Shaping a nanobody against a DUF4160 protein

The target is a small DUF4160 domain-containing protein from Pseudomonadota. The site is a helical stretch near its C-terminus, together with the neighbouring strand and loop. The binder is a 115-residue nanobody.

Target sequence: MTTKYRFREKYRIQLREKDHPPPHVHLTGGGMDVMLSLETVEVMMGKAPPLIIKEALAWVSAHQMQLLEDWKRCYP

Starting nanobody: EVQLVESGGGLVQAGESLRLSCAASGSLDDLVMMGWYRQPPGKQREGVAAIFDTGNLKYAESVKGRFAISKANAKNTVYLQMNSLRPEDTAVYYCKVNLVYNKYWGQGTQVTVSS

Structure prediction before any mutation:
Amino acid sequence: MTTKYRFREKYRIQLREKDHPPPHVHLTGGGMDVMLSLETVEVMMGKAPPLIIKEALAWVSAHQMQLLEDWKRCYP
Amino acid sequence: EVQLVESGGGLVQAGESLRLSCAASGSLDDLVMMGWYRQPPGKQREGVAAIFDTGNLKYAESVKGRFAISKANAKNTVYLQMNSLRPEDTAVYYCKVNLVYNKYWGQGTQVTVSS
């Protein structure tokens, strides 16, 4: 598990090793765990306050290529 | 519930410009992104340009420097300015709106670029 981004002091975007396809990251913090698709840049599963999800998705979109490359290294 | 009205497609010559519009109506609470996708003949639908509610912009590499996305917030309308059009840009163009938990597609507008 690798934290790729941290925001608002307590939220993290994390890439987890041996996670199942399709490619995704986890938005965690405050008791939340939301799966965000790297391919479509959308919520796959989980719930969080919309403002937090919006910030997370914007960041994922801006870093999508690198995150997909990192995923492929963790799940060849 | 969100409804999308697209306009601006048509037939043009290579090198010319078109401007697509997509007006969104209904509740846009929890808006994440408004954008444009396209489906070339015989190919899969692909992303073209997006504007996120935070202001971030994203473009496909094949259109960078030629296409520009913008948004008129007061009208909830997204535009795609398409300059220096090429035959390879021929496709049905779709408006897409993502809310946090819902996504909506337009009906599509045909863009045909002849050589």
């Amino acid at each position: 598990m690798t934290t790729k981004y941290r925001f608002r002091e307590k939220y993290r975007i994390q890439l987890r090793e041996k996670d199942h396809p399709p490619p995704h990251v986890h938005l965690t913090g405050g008791g939340m765990d939301v799966m965000l698709s790297l391919e479509t840049v959308e919520v796959m599963m989980g719930k969080a306050p919309p403002l937090i999800i919006k910030e997370a998705l914007a960041w994922v979109s801006a870093h999508q290529m690198q995150l997909l490359e990192d995923w492929k290294r963790c799940y060849p | 519930e969100v409804q999308l009205v697209e306009s601006g497609g048509g037939l043009v010559q290579a090198g010319e410009s078109l401007r697509l519009s997509c007006a969104a109506s209904g509740s846009l609470d929890d808006l994440v992104m408004m954008g444009w996708y396209r489906q070339p003949p015989g190919k899969q639908r692909e992303g073209v340009a997006a504007i996120f509610d935070t202001g971030n912009l994203k473009y496909a590499e094949s259109v960078k420097g030629r296409f520009a996305i913008s948004k008129a917030n007061a009208k909830n309308t997204v535009y795609l300015q398409m300059n220096s059009l090429r035959p390879e840009d021929t496709a049905v163009y779709y408006c897409k709106v993502n809310l946090v938990y819902n996504k909506y597609w337009g009906q599509g507008t045909q863009v045909t670029v002849s050589s």

All structures and outcomes here are computed predictions, and none comes from an experiment. Residues are numbered sequentially along each chain, without an antibody numbering scheme.

At the start, the nanobody's CDR1 meets target Pro50, Lys54 and Leu57, CDR2 follows the helix out to Gln64, and CDR3 reaches toward the strand at Glu42. Mutations are always in the binder. Each variant is built on and compared with the reference, the best design so far.

Q: Binder Asp30 rests on target Pro50, and binder Phe52 on Val41 and Ser61. Would D30E with F52Y be a step backward?

A: No, the prediction is more like standing still, so neither is kept. Glu30 stays on Pro50, while Tyr52 trades Val41 for Ala58 and hydrogen-bonds to Ser61. Both swaps are conservative, and the pair appears tolerated.

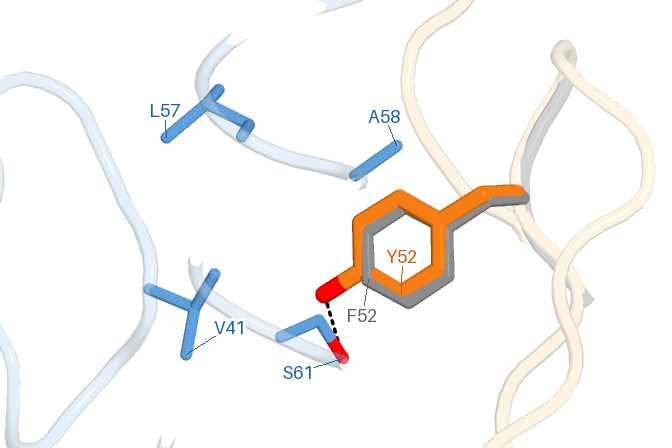
F52Y near target Val41, Leu57, Ala58 and Ser61, with the old side chain gray, the new one orange and target residues blue. The close-ups each come from a single predicted structure, whose polar contacts are dashed; the text follows the consensus of the predictions, so the two can differ.

Q: Binder Lys103 forms a salt bridge with target Glu42. Does the K103Q variant gain or lose predicted affinity?

A: Neither, and the reference stands. Gln103 still lies against Glu42 without the salt bridge, and binder Phe52 slips off Val41. The charge may be dispensable because binder Lys96 also pairs with Glu42.

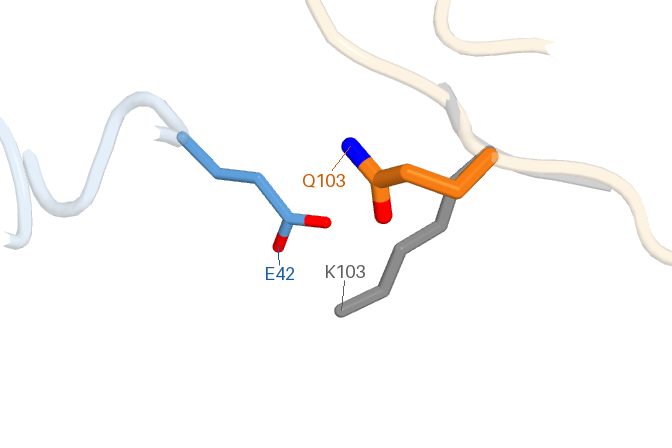
K103Q beside target Glu42.

Q: Binder Tyr101 sits against target Lys47 and Ile53 and hydrogen-bonds to the backbone of Ala48. Does Y101K leave binding intact?

A: No, it severely impairs predicted binding, and the nanobody no longer finds a reliable position on the target. A flexible, positive side chain is probably a poor substitute for a flat ring, especially beside Lys47.

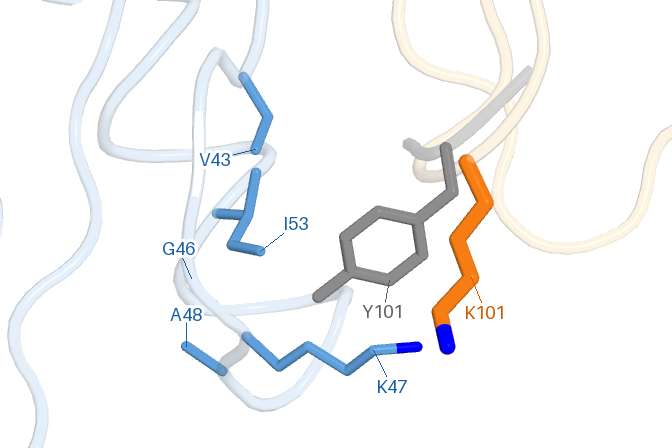
Y101K overlaid on the earlier design's pose, near target Val43, Lys47, Ala48 and Ile53.

Q: Binder Asn56 only grazes target Ala58. Should I expect N56V to leave binding intact, or change it?

A: Expect a change for the better, making this the new reference. Val56 settles against target Ala62, although binder Asp53 loses some contact with Lys54. A compact nonpolar group likely suits alanine's methyl better than an amide does.

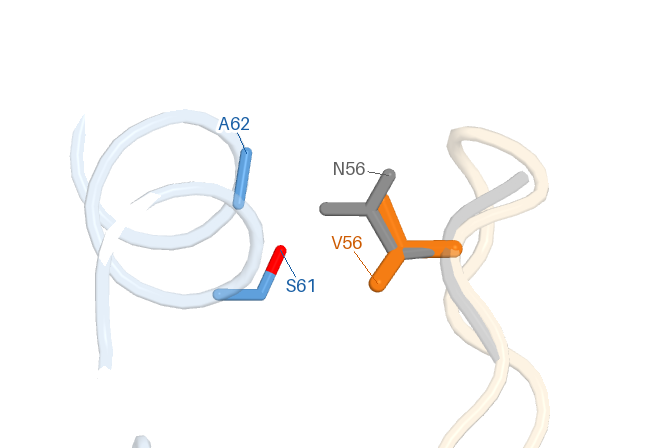
N56V near target Ser61 and Ala62, with the old binder overlaid on the new pose.

Q: Binder Asp53 and Lys103 form salt bridges with target Lys54 and Glu42, respectively. Would D53Y with K103R set the binder back?

A: No, it is a predicted step forward, and both mutations join N56V in the reference. Tyr53 gives up the salt bridge, but lies across Lys54 and Ala58 and hydrogen-bonds to the Lys54 backbone. Arg103 keeps the pairing with Glu42. Broader coverage of the helix may help, though this variant cannot divide the credit.

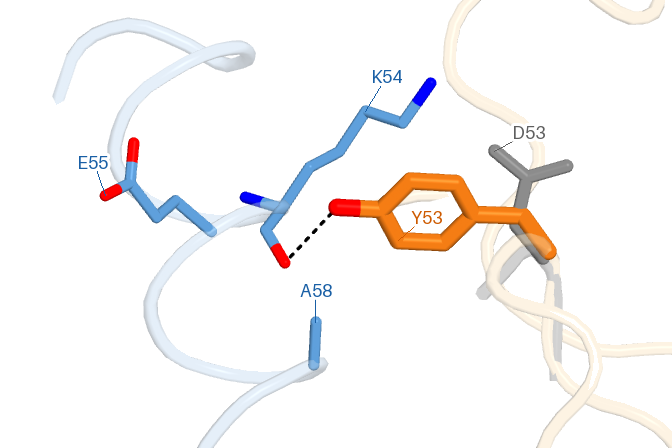
D53Y beside target Lys54, Glu55 and Ala58.

Q: Binder Tyr53 covers target Lys54 and Ala58, while Tyr101 now touches Val43 and Lys47, and each bonds to the target backbone. Does Y53E with Y101F gain or lose affinity?

A: It loses predicted affinity. Glu53 touches only Lys54, with binder Thr54 taking up Ala58. Phe101 fits against Val43, Lys47 and Ile53, but has no hydroxyl for Ala48. Both backbone hydrogen bonds disappear, and either mutation could be responsible.

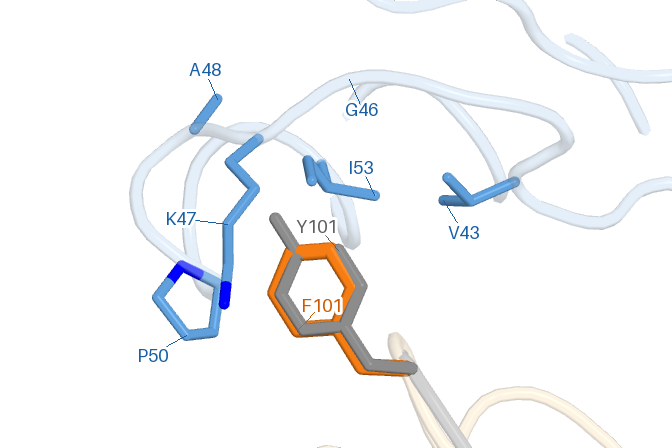
Y101F among target Val43, Lys47, Ala48 and Ile53.

Q: In the current reference, binder Val56 just brushes target Ser61. Does V56Y preserve binding?

A: No, modelled binding weakens. Tyr56 reaches Ser61 and Ala62, and binder Tyr53 gains a hydrogen bond to the Glu55 backbone. However, Tyr53 leaves Ala58 and binder Phe52 leaves Val41, suggesting that the bulky ring displaces its neighbours.

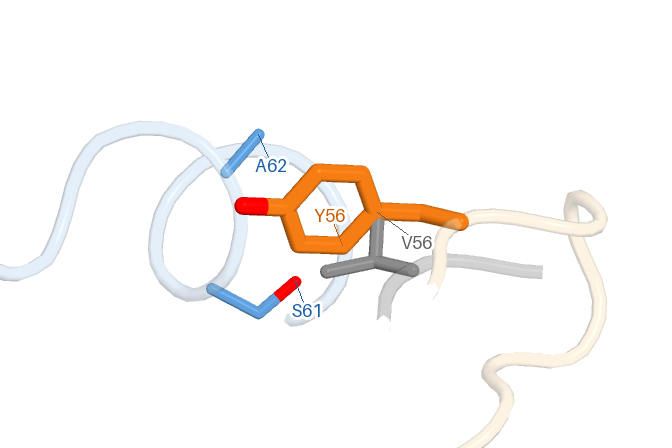
V56Y beside target Ser61 and Ala62.

Q: Binder Phe52 lies between target Val41 and Ser61. Should I expect F52L to change binding?

A: Yes, the prediction is much worse. Leu52 touches Ala58 and Ser61, leaving Val41 to binder Met33. Binder Tyr53 loses its hydrogen bond to Lys54, and Asn98 loses some contact with Glu42. Since tyrosine was tolerated here in a double mutant, an aromatic ring may be what seats this loop.

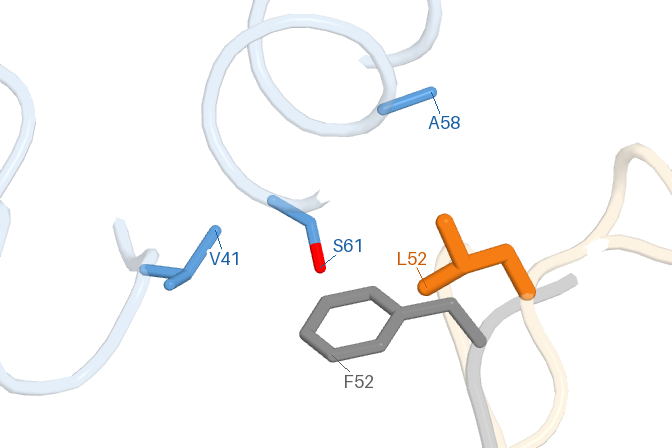
F52L near target Val41, Ala58 and Ser61.

Q: Binder Tyr53 spans target Lys54 and Ala58. Would Y53V be a step backward?

A: Yes, predicted binding worsens sharply. Val53 makes no lasting contact with the target. Binder Thr54 and Val56 pick up Ala58 and Ala62, while Asp30 comes off Pro50. Valine seems too short to cover the helix, and its side chain cannot hydrogen-bond.

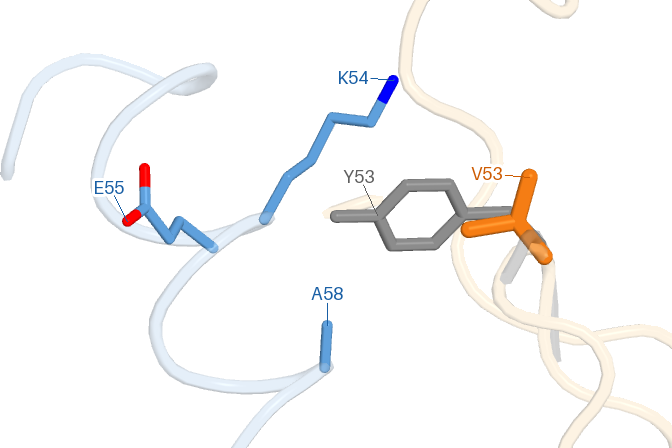
Y53V near target Lys54, Glu55 and Ala58.

Q: Binder Lys58 leans on target Ser61 and hydrogen-bonds to its backbone and to Gln64. Does K58P gain or lose affinity?

A: It is predicted to lose a great deal. Pro58 does not hold on to the target at all. Proline lacks lysine's reach and hydrogen-bond donors, and may also distort the binder's backbone.

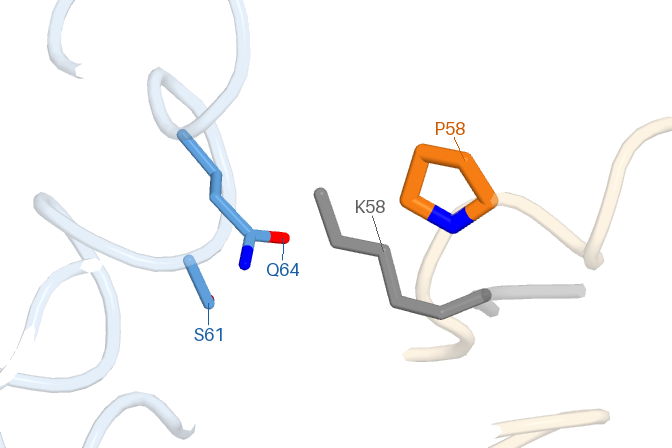
K58P near target Ser61 and Gln64.

Q: Binder Tyr101 nestles against target Val43 and Lys47 and bonds to the Ala48 backbone. Does Y101L leave binding intact?

A: No, computed binding falls steeply. Leu101 merely skims target Pro50, and binder Asp30 loses its own contact there. Greasiness alone appears insufficient: phenylalanine stayed in this niche, whereas leucine does not.

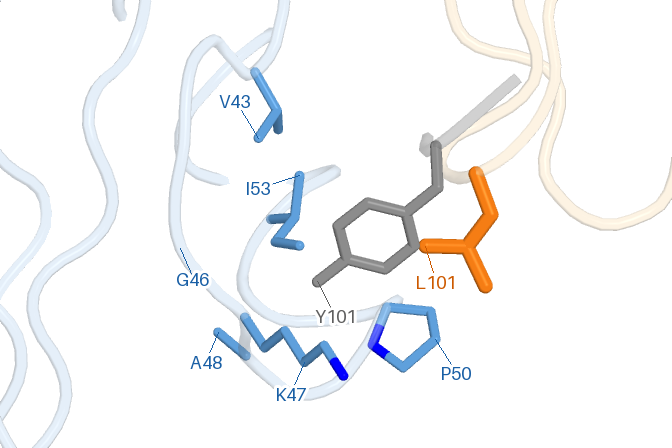
Y101L near target Val43, Lys47, Ala48, Pro50 and Ile53.

Q: Binder Thr54 makes only glancing contact with target Ala58. Should I expect T54L to leave binding intact, or change it?

A: Expect it to stay about the same, so the reference keeps threonine. Leu54 has no consistent partner, suggesting a peripheral position. Binder Tyr53 loses its hydrogen bond to Lys54 but gains contact with Glu55, so that bond alone seems not to be decisive.

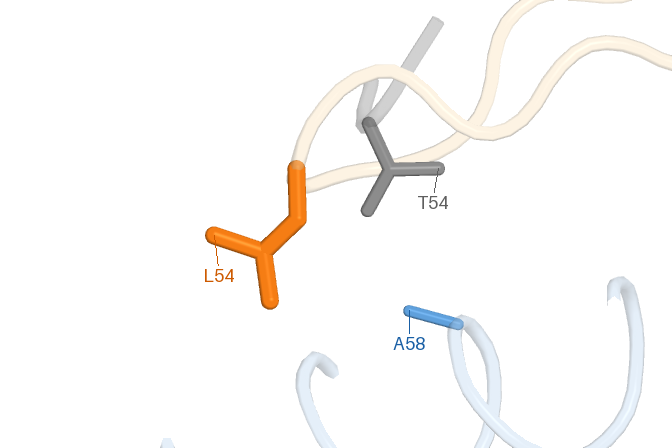
T54L near target Ala58.

Q: Binder Tyr53 lies over target Lys54 and Ala58, and Val56 lightly touches Ser61. Would restoring the starting residues, with Y53D and V56N, be a step backward?

A: Yes, a large one in the prediction. Asp53 regains its salt bridge with Lys54, and Asn56 again only grazes Ala58. Arg103 is still present, which suggests that the earlier gains came mainly from the CDR2 mutations.

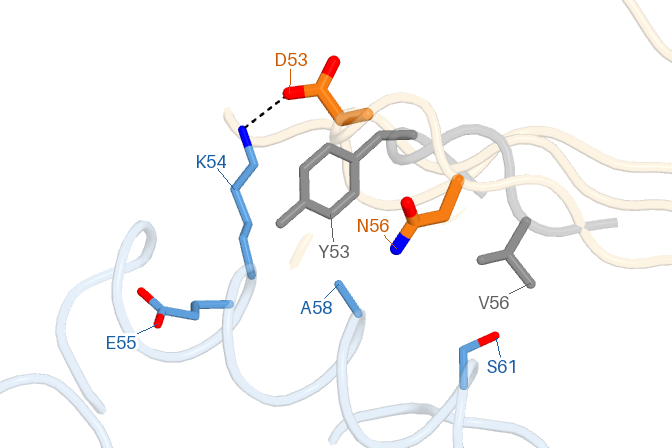
Y53D and V56N near target Lys54, Glu55, Ala58 and Ser61.

Q: Binder Tyr53 holds target Lys54 and Ala58, and Lys58 holds Ser61 and Gln64. Does Y53D with K58R gain or lose affinity?

A: Predicted affinity drops heavily. Asp53 offers just the salt bridge, while Arg58 keeps the bond to the Ser61 backbone but misses Gln64. Losing the tyrosine could account for much of this, so arginine's own effect is unresolved.

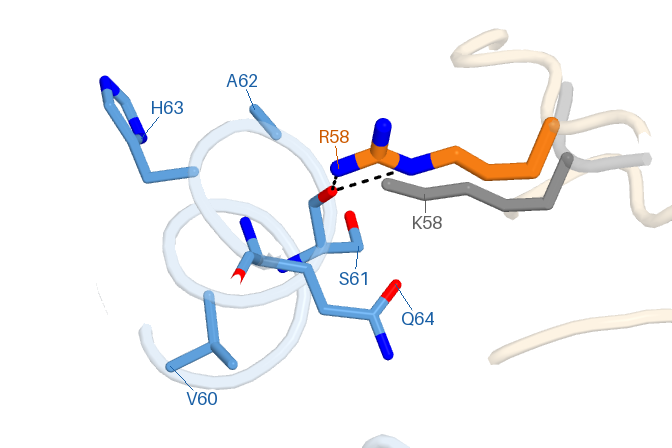
K58R near target Ser61, Ala62 and Gln64.

Q: Binder Tyr53 both covers and hydrogen-bonds to target Lys54. Does Y53N preserve binding?

A: No, modelled binding is badly impaired. Asn53 scarcely reaches Lys54, and binder Asp30 loses Pro50. With nonpolar, acidic and neutral polar replacements all faring worse, the likely common cause is the loss of tyrosine's reach and broad ring.

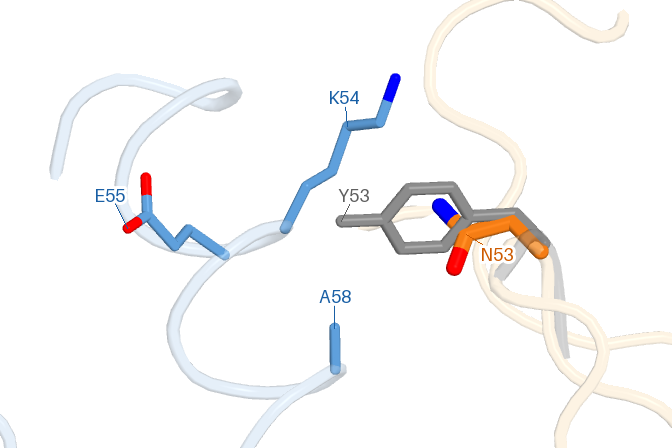
Y53N near target Lys54, Glu55 and Ala58.

Q: Binder Asp30 rests against target Pro50. Should I expect D30F to leave binding intact, or change it?

A: Expect it to improve, and the mutation is kept. Phe30 covers both Pro50 and Leu51, and binder Val56 returns to Ala62. This nonpolar patch plausibly suits a ring better than the carboxylate of aspartate or glutamate.

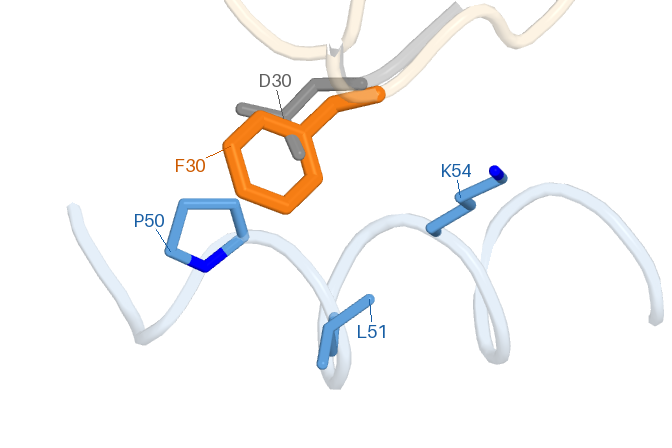
D30F beside target Pro50, Leu51 and Lys54.

The best design overall carries D30F, D53Y, N56V and K103R. It is predicted to bind far better than the starting nanobody, and its modelled interface is confident.

Final nanobody: EVQLVESGGGLVQAGESLRLSCAASGSLDFLVMMGWYRQPPGKQREGVAAIFYTGVLKYAESVKGRFAISKANAKNTVYLQMNSLRPEDTAVYYCKVNLVYNRYWGQGTQVTVSS

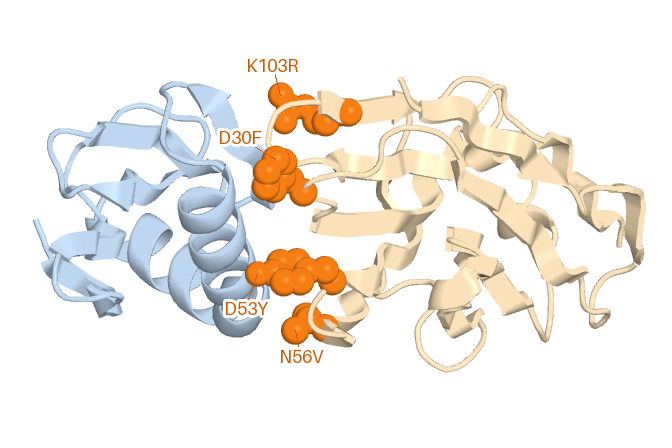
The final complex, with the target pale blue, the binder pale orange and the side chains that differ from the start as orange spheres.

So what does this target want? The predictions favor aromatic rings spread across the site: binder Phe30 on target Pro50 and Leu51, Phe52 between Val41 and Ser61, Tyr53 over Lys54 and Ala58, and Tyr101 among Val43, Lys47 and Ile53, bonding to the Ala48 backbone. They also favor a small nonpolar residue at binder position 56, facing Ala62, and lysine at 58 to reach Ser61 and Gln64.

Binder positions 54 and 103 look more forgiving. Binder Leu31, Val32 and Val100 line the helix, and Lys96 and Asn98 engage target Glu42, but none of these was varied. The predictions argue against giving up the rings at binder positions 52, 53 and 101, even for a salt bridge at 53, and against a bulky ring at 56 or proline at 58.